A protein surface made of β-strands and loops, with exposed hydrophobic side chains lying among arginines, poses two chemical problems at once. A partner has to cover the nonpolar groups while leaving the charged ones either solvated or paired. The gamma-glutamylcyclotransferase from Hyphomicrobiales presented such a surface to a three-helix minibinder of 77 residues. Structures and outcomes alike were computed, so the effects on binding are predictions that no experiment has tested.

Target sequence: MPLYFAYGANMDVAAMTTRCPKSRPLGLARLAGRRFIVMEAGYASVVRDTRTFVHGLLWDLALSDTPALDRYEEVSHGLYRKAVLPVSRRPAGFVQALIYIGSSAREGAPKSGYLENVIASARALGLPALYISHLESLLPTRC

Starting binder: MEERLDKGMEFLKEIMGPISDGKKPEVGKLTKEEKEYIRQEYKAWKFYIKNEEATEEQRKKELLVLEGLEEILEKQQ

Structure prediction before any mutation:
């Protein structure tokens, strides 16, 4: 059964449990050498950045749930591609995990309400304050 | 628990910035926990360099990171 690293919408445990009912969360993890962005399509992705990390939630993904997850990530329409990358978990550990990486590295404005929900999930999971500040910096200015 | 996550994040940011620029990291004697953070980063970067395609520019930066992390660990014995 693959491990799955969620760094965006699927950090929302309730929503993810509805989408993938046989899968379960395993705890916090960190992806080195990447930076969280909002890509042009308005959803989360990661890009290479040696200075930074992406924080997220590791899932024990049931094989029967994989088709539903791939549909949600729109893999067949090229919105996200699948990769297997190492992530560091707490208290210690290094595991290979499935990750969905957006098809574009070009940044853009988040879809209405999307990033706010990601930030809310990050807070609920207790992700580091400096990381959450980075996520907040990507919100559109509302003057 | 949140305090320990934040301190680990701050520690790694102080290390990863300079070595990404090819600078010698200024670190003293590291705690056991800090050494483990560096070992985890080193393993991740070895995997990326071995298994992921990269442009010439990306690879140069990645190798600086790997070399910097290795140097830190060697100094800690």
């Amino acid at each position: 059964m693959p491990l799955y690293f969620a760094y965006g919408a699927n950090m929302d445990v309730a929503a993810m449990t509805t989408r993938c009912p046989k899968s379960r969360p395993l705890g916090l993890a960190r992806l080195a050498g990447r930076r969280f962005i909002v890509m042009e399509a308005g959803y989360a992705s990661v890009v290479r950045d040696t200075r930074t990390f992406v924080h997220g939630l590791l899932w024990d993904l049931a094989l029967s749930d994989t088709p539903a997850l791939d549909r949600y990530e729109e893999v067949s329409h090229g919105l996200y591609r699948k990769a297997v990358l190492p992530v560091s978990r707490r208290p210690a550990g290094f595991v290979q995990a499935l990750i969905y990486i957006g098809s574009s590295a070009r940044e853009g404005a988040p879809k209405s309400g999307y990033l706010e929900n990601v930030i809310a999930s990050a807070r609920a999971l207790g992700l580091p304050a400096l990381y959450i500040s980075h996520l907040e910096s990507l919100l559109p200015t509302r003057c | 628990m949140e305090e320990r996550l934040d301190k680990g994040m701050e520690f790694l940011k102080e290390i990863m910035g300079p070595i990404s620029d090819g600078k010698k990291p200024e670190v003293g004697k590291l705690t056991k926990e800090e050494k483990e953070y560096i070992r985890q980063e080193y393993k991740a970067w070895k995997f990326y360099i071995k298994n992921e395609e990269a442009t010439e520019e990306q690879r140069k930066k990645e190798l600086l990171v790997l070399e910097g992390l290795e140097e830190i660990l060697e100094k800690q014995q």

At the start, the binder's first helix lay against target R51 and F53, its second crossed target A32, P86 and F94, and its third reached target R48 and T50. Each step edited the parent, meaning the best design up to that point. Edited residues always belong to the binder, and the target's residues are labeled as such.

The first step made Y48→M in helix 2, where the tyrosine had rested on target A32 and P86 and hydrogen-bonded to the A32 backbone. The variant ranked far higher and became the parent. Methionine kept both nonpolar contacts without the hydrogen bond, while binder M9 gained contacts with target R30, H55 and P128. A flexible side chain probably let the helices settle better than the rigid ring had.

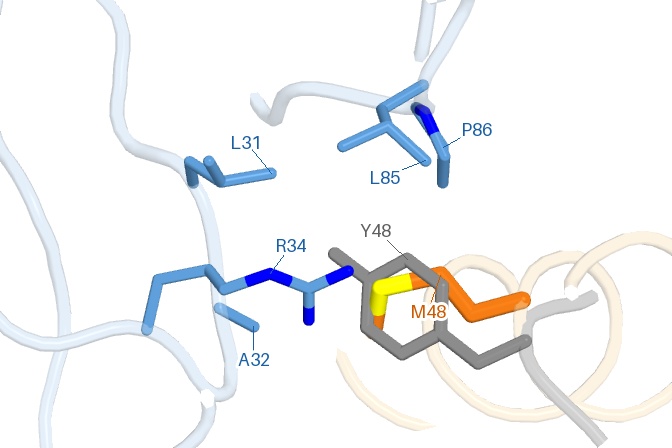
Y48→M beside target A32 and P86, with the old side chain gray, the new one orange and target residues blue. Only one of the repeated predictions is pictured each time, with dashes for its possible hydrogen bonds; the text counts only contacts that most of the models share.

Step 2 combined M16→Y in helix 1 with Q40→T, A44→M and F47→I in helix 2. M16 had touched target R51 and F53, Q40 target A92, and both A44 and F47 target P86 and F94, with F47 also reaching target Q96. This design ranked higher, and all four edits were carried forward. M44 spread across target P86, V87, S88 and F94, while I47 stayed on target P86 and F94, T40 met target G93 and Y16 retained target F53. Fuller coverage of the hydrophobic patch by methionine was a plausible contributor, although no edit was isolated.

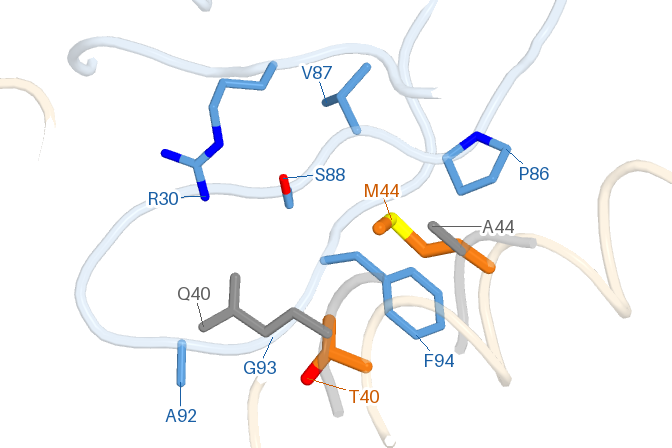
Q40→T and A44→M with target P86, V87, S88, G93 and F94.

Step 3 introduced M1→H, T40→Y, E53→L and E62→D. M1 had no steady partner and T40 lay on target G93, while E53 and E62 held target R48 through a backbone hydrogen bond and a salt bridge, respectively. The result ranked far lower. The binder adopted another pose, in which none of the new residues made a lasting contact. Crowding at position 40 or disruption around target R48 could have been responsible.

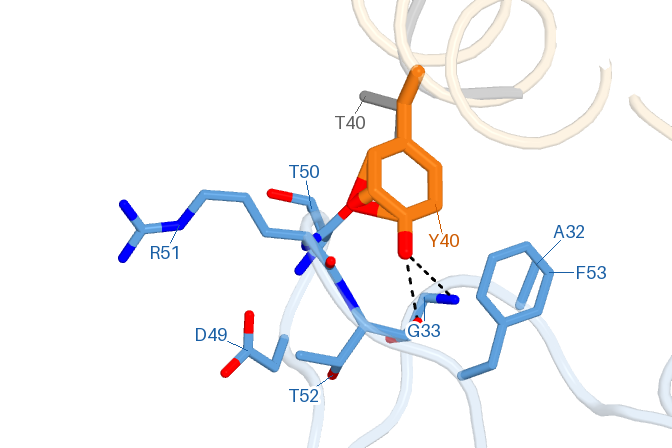
T40→Y near target T50, R51 and F53, with the parent superimposed on the variant's pose.

Next came S20→E, E52→D and V65→L. S20 had hydrogen-bonded to target T50 and touched target R51, loop residue E52 had paired with target R34 and R48 beside target L85, and V65 had rested on target T50. The variant ranked far below the parent. In its altered pose, E20 bonded to the backbone of target S64, L65 grazed target L63 and D52 had no partner. The original site may not have tolerated the added bulk or the shorter acid.

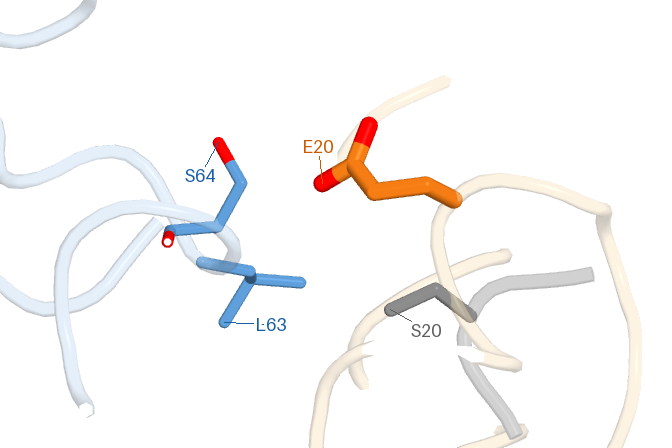
S20→E with target L63 and S64, the parent overlaid on the variant's pose.

Step 5 joined L5→E, L12→A, D21→E and G68→A. L5 had brushed target R30, L12 had covered target F53, D21 had paired with target R51, and G68 had no regular contact. This combination ranked lower. The binder relocated, setting E5 against target R71 and H77 and A12 against target P67, with E21 and A68 unengaged. Removing two leucines probably eroded the hydrophobic face that positioned helix 1.

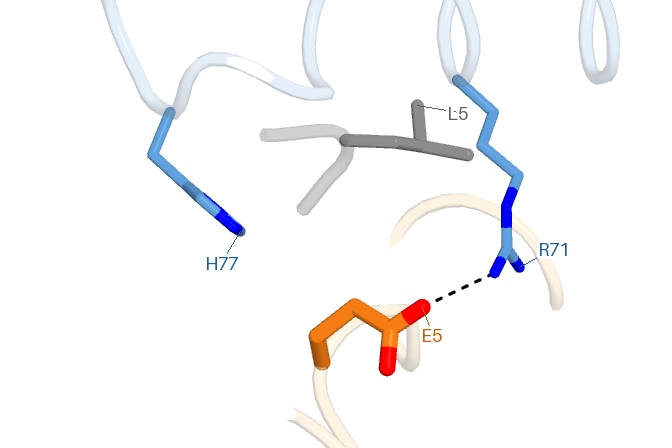
L5→E with target R71 and H77, the parent overlaid on the variant's pose.

Step 6 made the single edit N51→R at the end of helix 2, where the asparagine had no persistent contact. It ranked far lower, and the binder could not be placed reliably. Repulsion from the target's nearby arginines was conceivable in this parent, but there were no dependable contacts to explain the result.

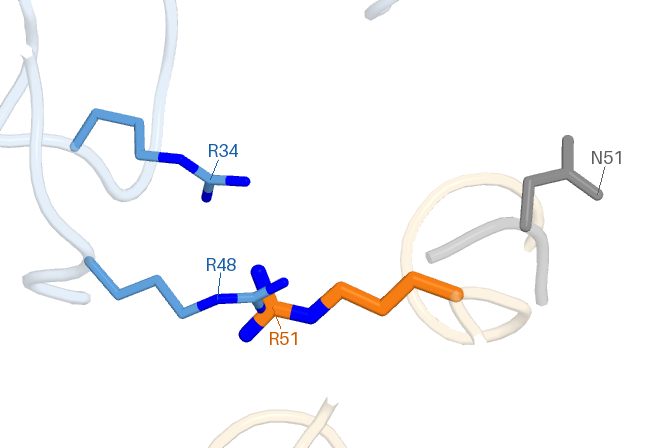
N51→R near target R34 and R48, with the variant superimposed on the parent's pose.

In step 7, L5→E, L12→H and M44→H replaced a leucine skimming target R30, a leucine on target F53 and the methionine spanning target P86, V87, S88 and F94. The design ranked far lower, with no well-defined pose. Polar groups are costly to strip of water, so placing them against both hydrophobic patches probably undermined the interface.

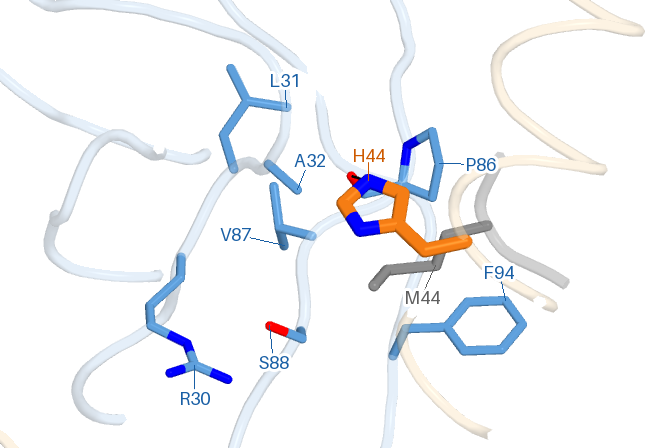
M44→H with target P86, V87, S88 and F94.

Step 8 comprised M1→Y, D6→E, Q58→H and E62→D. M1 and D6 had lacked steady contacts, whereas in helix 3 Q58 had leaned on target R48 and E62 had formed a salt bridge with it. The variant ranked lower. H58 and D62 preserved those interactions, E6 just reached target P128 and A129, and Y1 remained free. The contacts offered no clear cause for the decline.

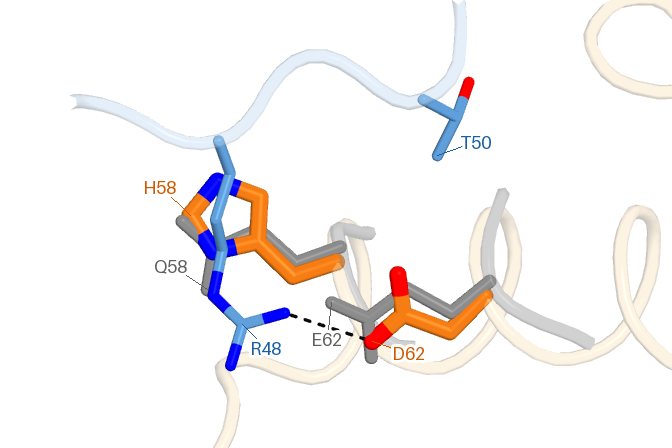
E62→D and Q58→H with target R48 and T50.

Step 9 altered the amino terminus and helix 1 through M1→F, R4→P, K13→R and S20→Y. Of the old residues only S20 had been engaged, at target T50 and R51. Together the edits ranked far lower. Y20 touched both of those residues but lost the hydrogen bond, F1 met target G27, and P4 and R13 grazed target R90 and L130, respectively. The missing bond or proline's constraint on the backbone may have outweighed these peripheral additions.

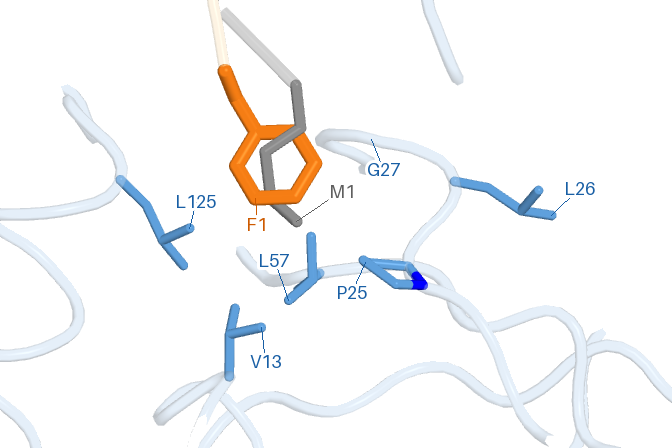
M1→F with target P25, L26 and G27.

The edits in step 10 were M1→I, E3→L and M44→Y. The first two positions had been unengaged, while M44 had covered the patch between target P86 and F94. This design ranked far lower. Y44 kept target P86 but left target V87, S88 and F94 for target L31 and A32, hydrogen-bonding to the A32 backbone. Even with new polar contacts elsewhere, the exchange appeared unfavorable. As at position 48, methionine seemed to suit the surface better than a hydrogen-bonded tyrosine, though here the edit was not tested alone.

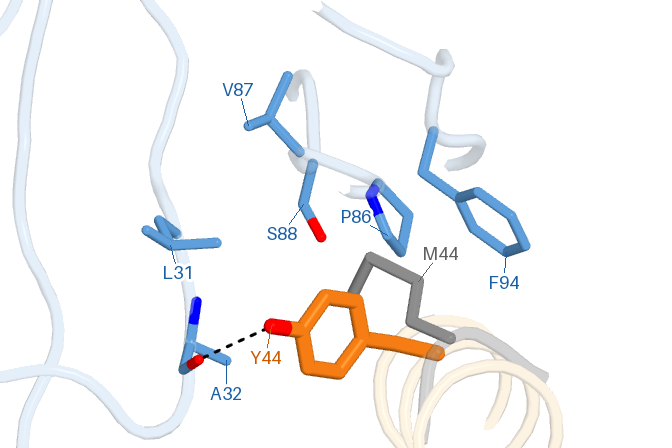
M44→Y with target L31, A32, P86 and F94.

Step 11 made only E41→Y, at a helix 2 glutamate lying against target F53. The variant ranked far lower. Tyrosine kept that contact and added a hydrogen bond to target S88, and binder L5 settled on target R30 and R90, so the contacts did not explain the outcome. One possibility was the loss of negative charge near target R30, with which E41 had paired in the starting design.

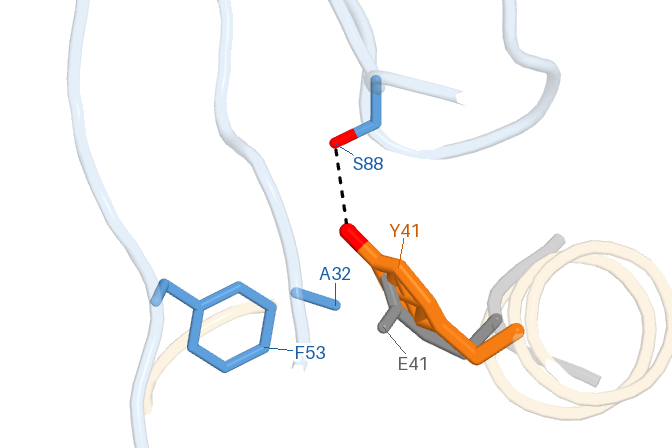
E41→Y with target A32, F53 and S88.

Step 12 reversed a charge with E52→R, where the glutamate had bridged target R34 and R48 and touched target L85. It ranked far below the parent. The binder moved elsewhere, and R52 hydrogen-bonded to the backbone of target M1. Replacing the salt bridges with like-charge repulsion most likely disfavored the original pose.

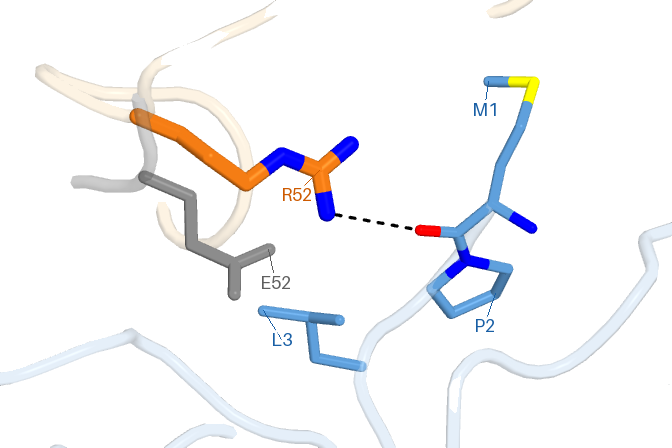
E52→R with target M1, P2 and L3, the parent overlaid on the variant's pose.

R4→E, L12→G and E52→G followed in step 13. R4 had no steady partner, L12 had lain on target F53, and E52 had engaged target R34, R48 and L85. The design ranked far lower and yielded no trustworthy pose. The glycines removed a hydrophobic contact and an ionic anchor together, and G12 may also have loosened helix 1.

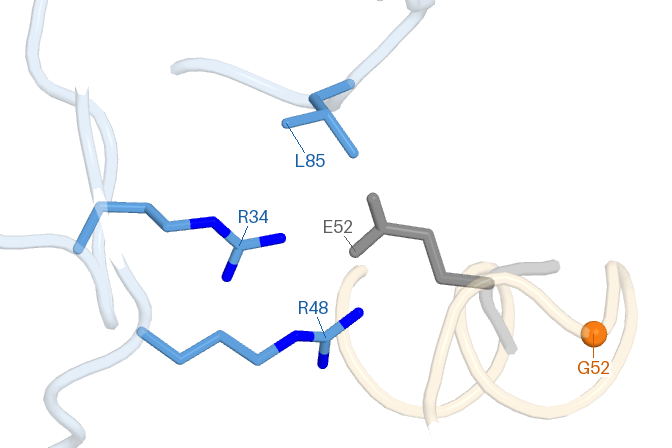
E52→G near target R34, R48 and L85, with the variant superimposed on the parent's pose.

Step 14 tested L5→F, at a leucine that had only brushed target R30. The variant ranked far lower. In a different pose, F5 lay against target E74 and H77. The ring may have fitted poorly at the edge of the original interface or favored a competing surface, suggesting that even a lightly engaged residue could influence placement.

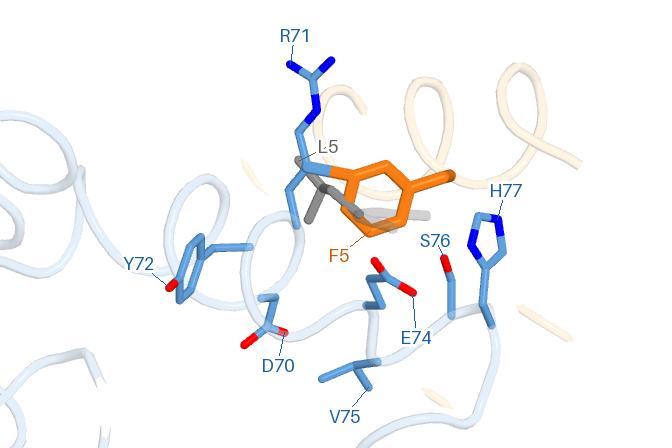
L5→F with target E74 and H77, the parent overlaid on the variant's pose.

Step 15 brought together P18→A, N51→R and Q58→E. Neither P18 nor N51 had made a steady contact, and Q58 had leaned on target R48. The variant ranked higher and became the parent. Binder R51 lay against target V84, hydrogen-bonding to its backbone and to target Q96. E58 added a salt bridge to target R48, and binder E52 gained one to target R81. A18 remained free, but may have regularized helix 1, where K13 now reached target F53. Since N51→R alone had ranked far lower, its effect evidently depended on the accompanying edits, perhaps because E58 offset the added positive charge.

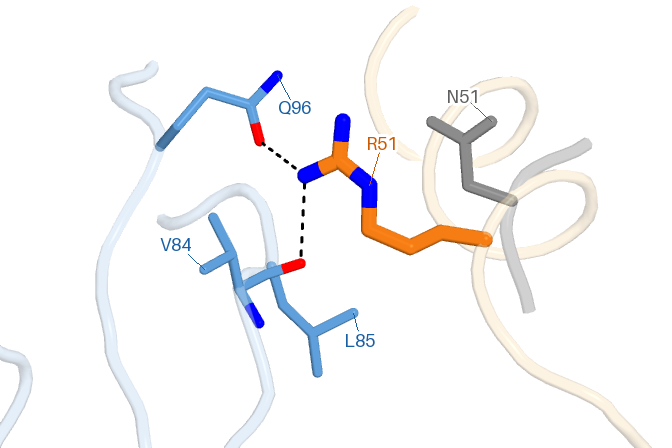
N51→R with target V84, L85 and Q96.

Step 16 applied E36→Q, Y37→F, E41→R and E62→A to this parent. E36 had skimmed target A92, Y37 had covered target P91 and A92, E41 had lightly touched target A32 and F53, and E62 had paired with target R48. The result ranked far lower, with its pose uncertain. Removing three acids and adding an arginine probably made the binder a poor electrostatic match for this basic site.

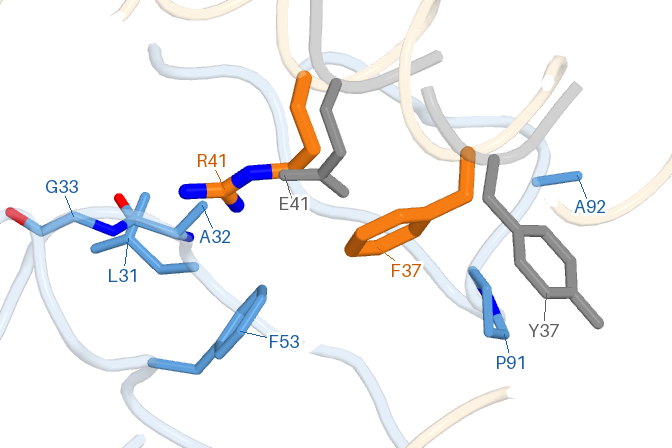
E41→R and Y37→F near target A32, F53, P91 and A92, with the variant superimposed on the parent's pose.

Step 17 combined M9→L, G17→N, T40→M and W45→N. M9 had rested on target R30 and F53, G17 had grazed target R51, T40 had touched target A92 and hydrogen-bonded to the backbone of target G93, and W45 had covered target G33. This design ranked far lower. The binder reoriented, placing L9 on target P86, N17 on target F94 and M40 along target T50 to F53, while N45 scarcely reached target R30. Helices 1 and 2 had roughly traded patches, possibly because the side chains that distinguished their faces had changed.

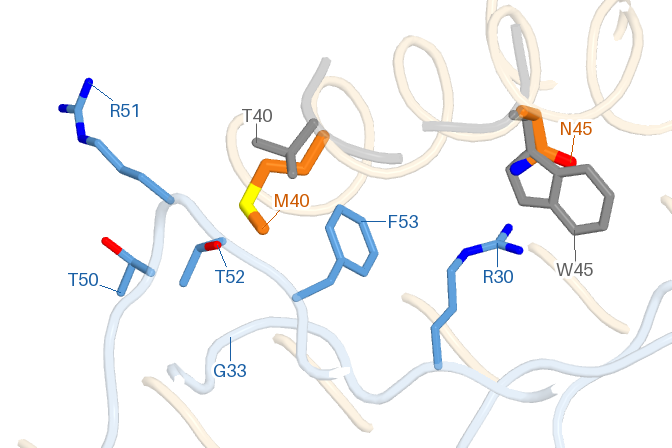
T40→M and W45→N with target R30, G33 and T50 to F53, the parent overlaid on the variant's pose.

The best design overall came from step 15 and ranked far higher than the start, with a confidently predicted interface. It carried M16→Y, P18→A, Q40→T, A44→M, F47→I, Y48→M, N51→R and Q58→E.

Final binder: MEERLDKGMEFLKEIYGAISDGKKPEVGKLTKEEKEYIRTEYKMWKIMIKREEATEEERKKELLVLEGLEEILEKQQ

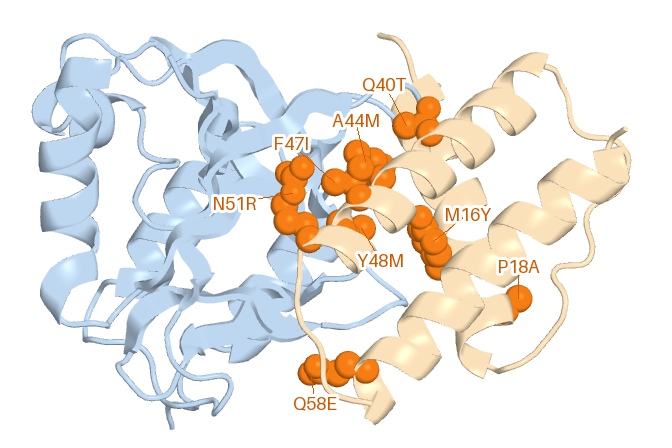
The final complex, with the target pale blue, the binder pale orange and side chains that differ from the start shown as orange spheres.

The predictions favored a binder that covered two hydrophobic patches and met the surrounding arginines with acids. Around target P86 and F94 they favored nonaromatic, nonpolar side chains in binder M44, I47 and M48, with only M48 supported by an isolated edit. Target F53 was covered by binder M9, L12, K13 and Y16, while binder Y37, T40 and W45 fitted against the target's loops and S20 hydrogen-bonded to target T50. The favored acids were binder D21 for target R51, E52 for target R81, and E58 and E62 for target R48, along with a retained E41. Arginine at binder position 51 was favored only in the company of A18 and E58.

The predictions disfavored charge reversal at binder position 52, phenylalanine at 5 and tyrosine at 41. Less certainly, because those edits came in groups, they also argued against small or polar residues at 12, rings at 44, larger residues at 20 and 40, and shortening or removing the acids at 52 and 62.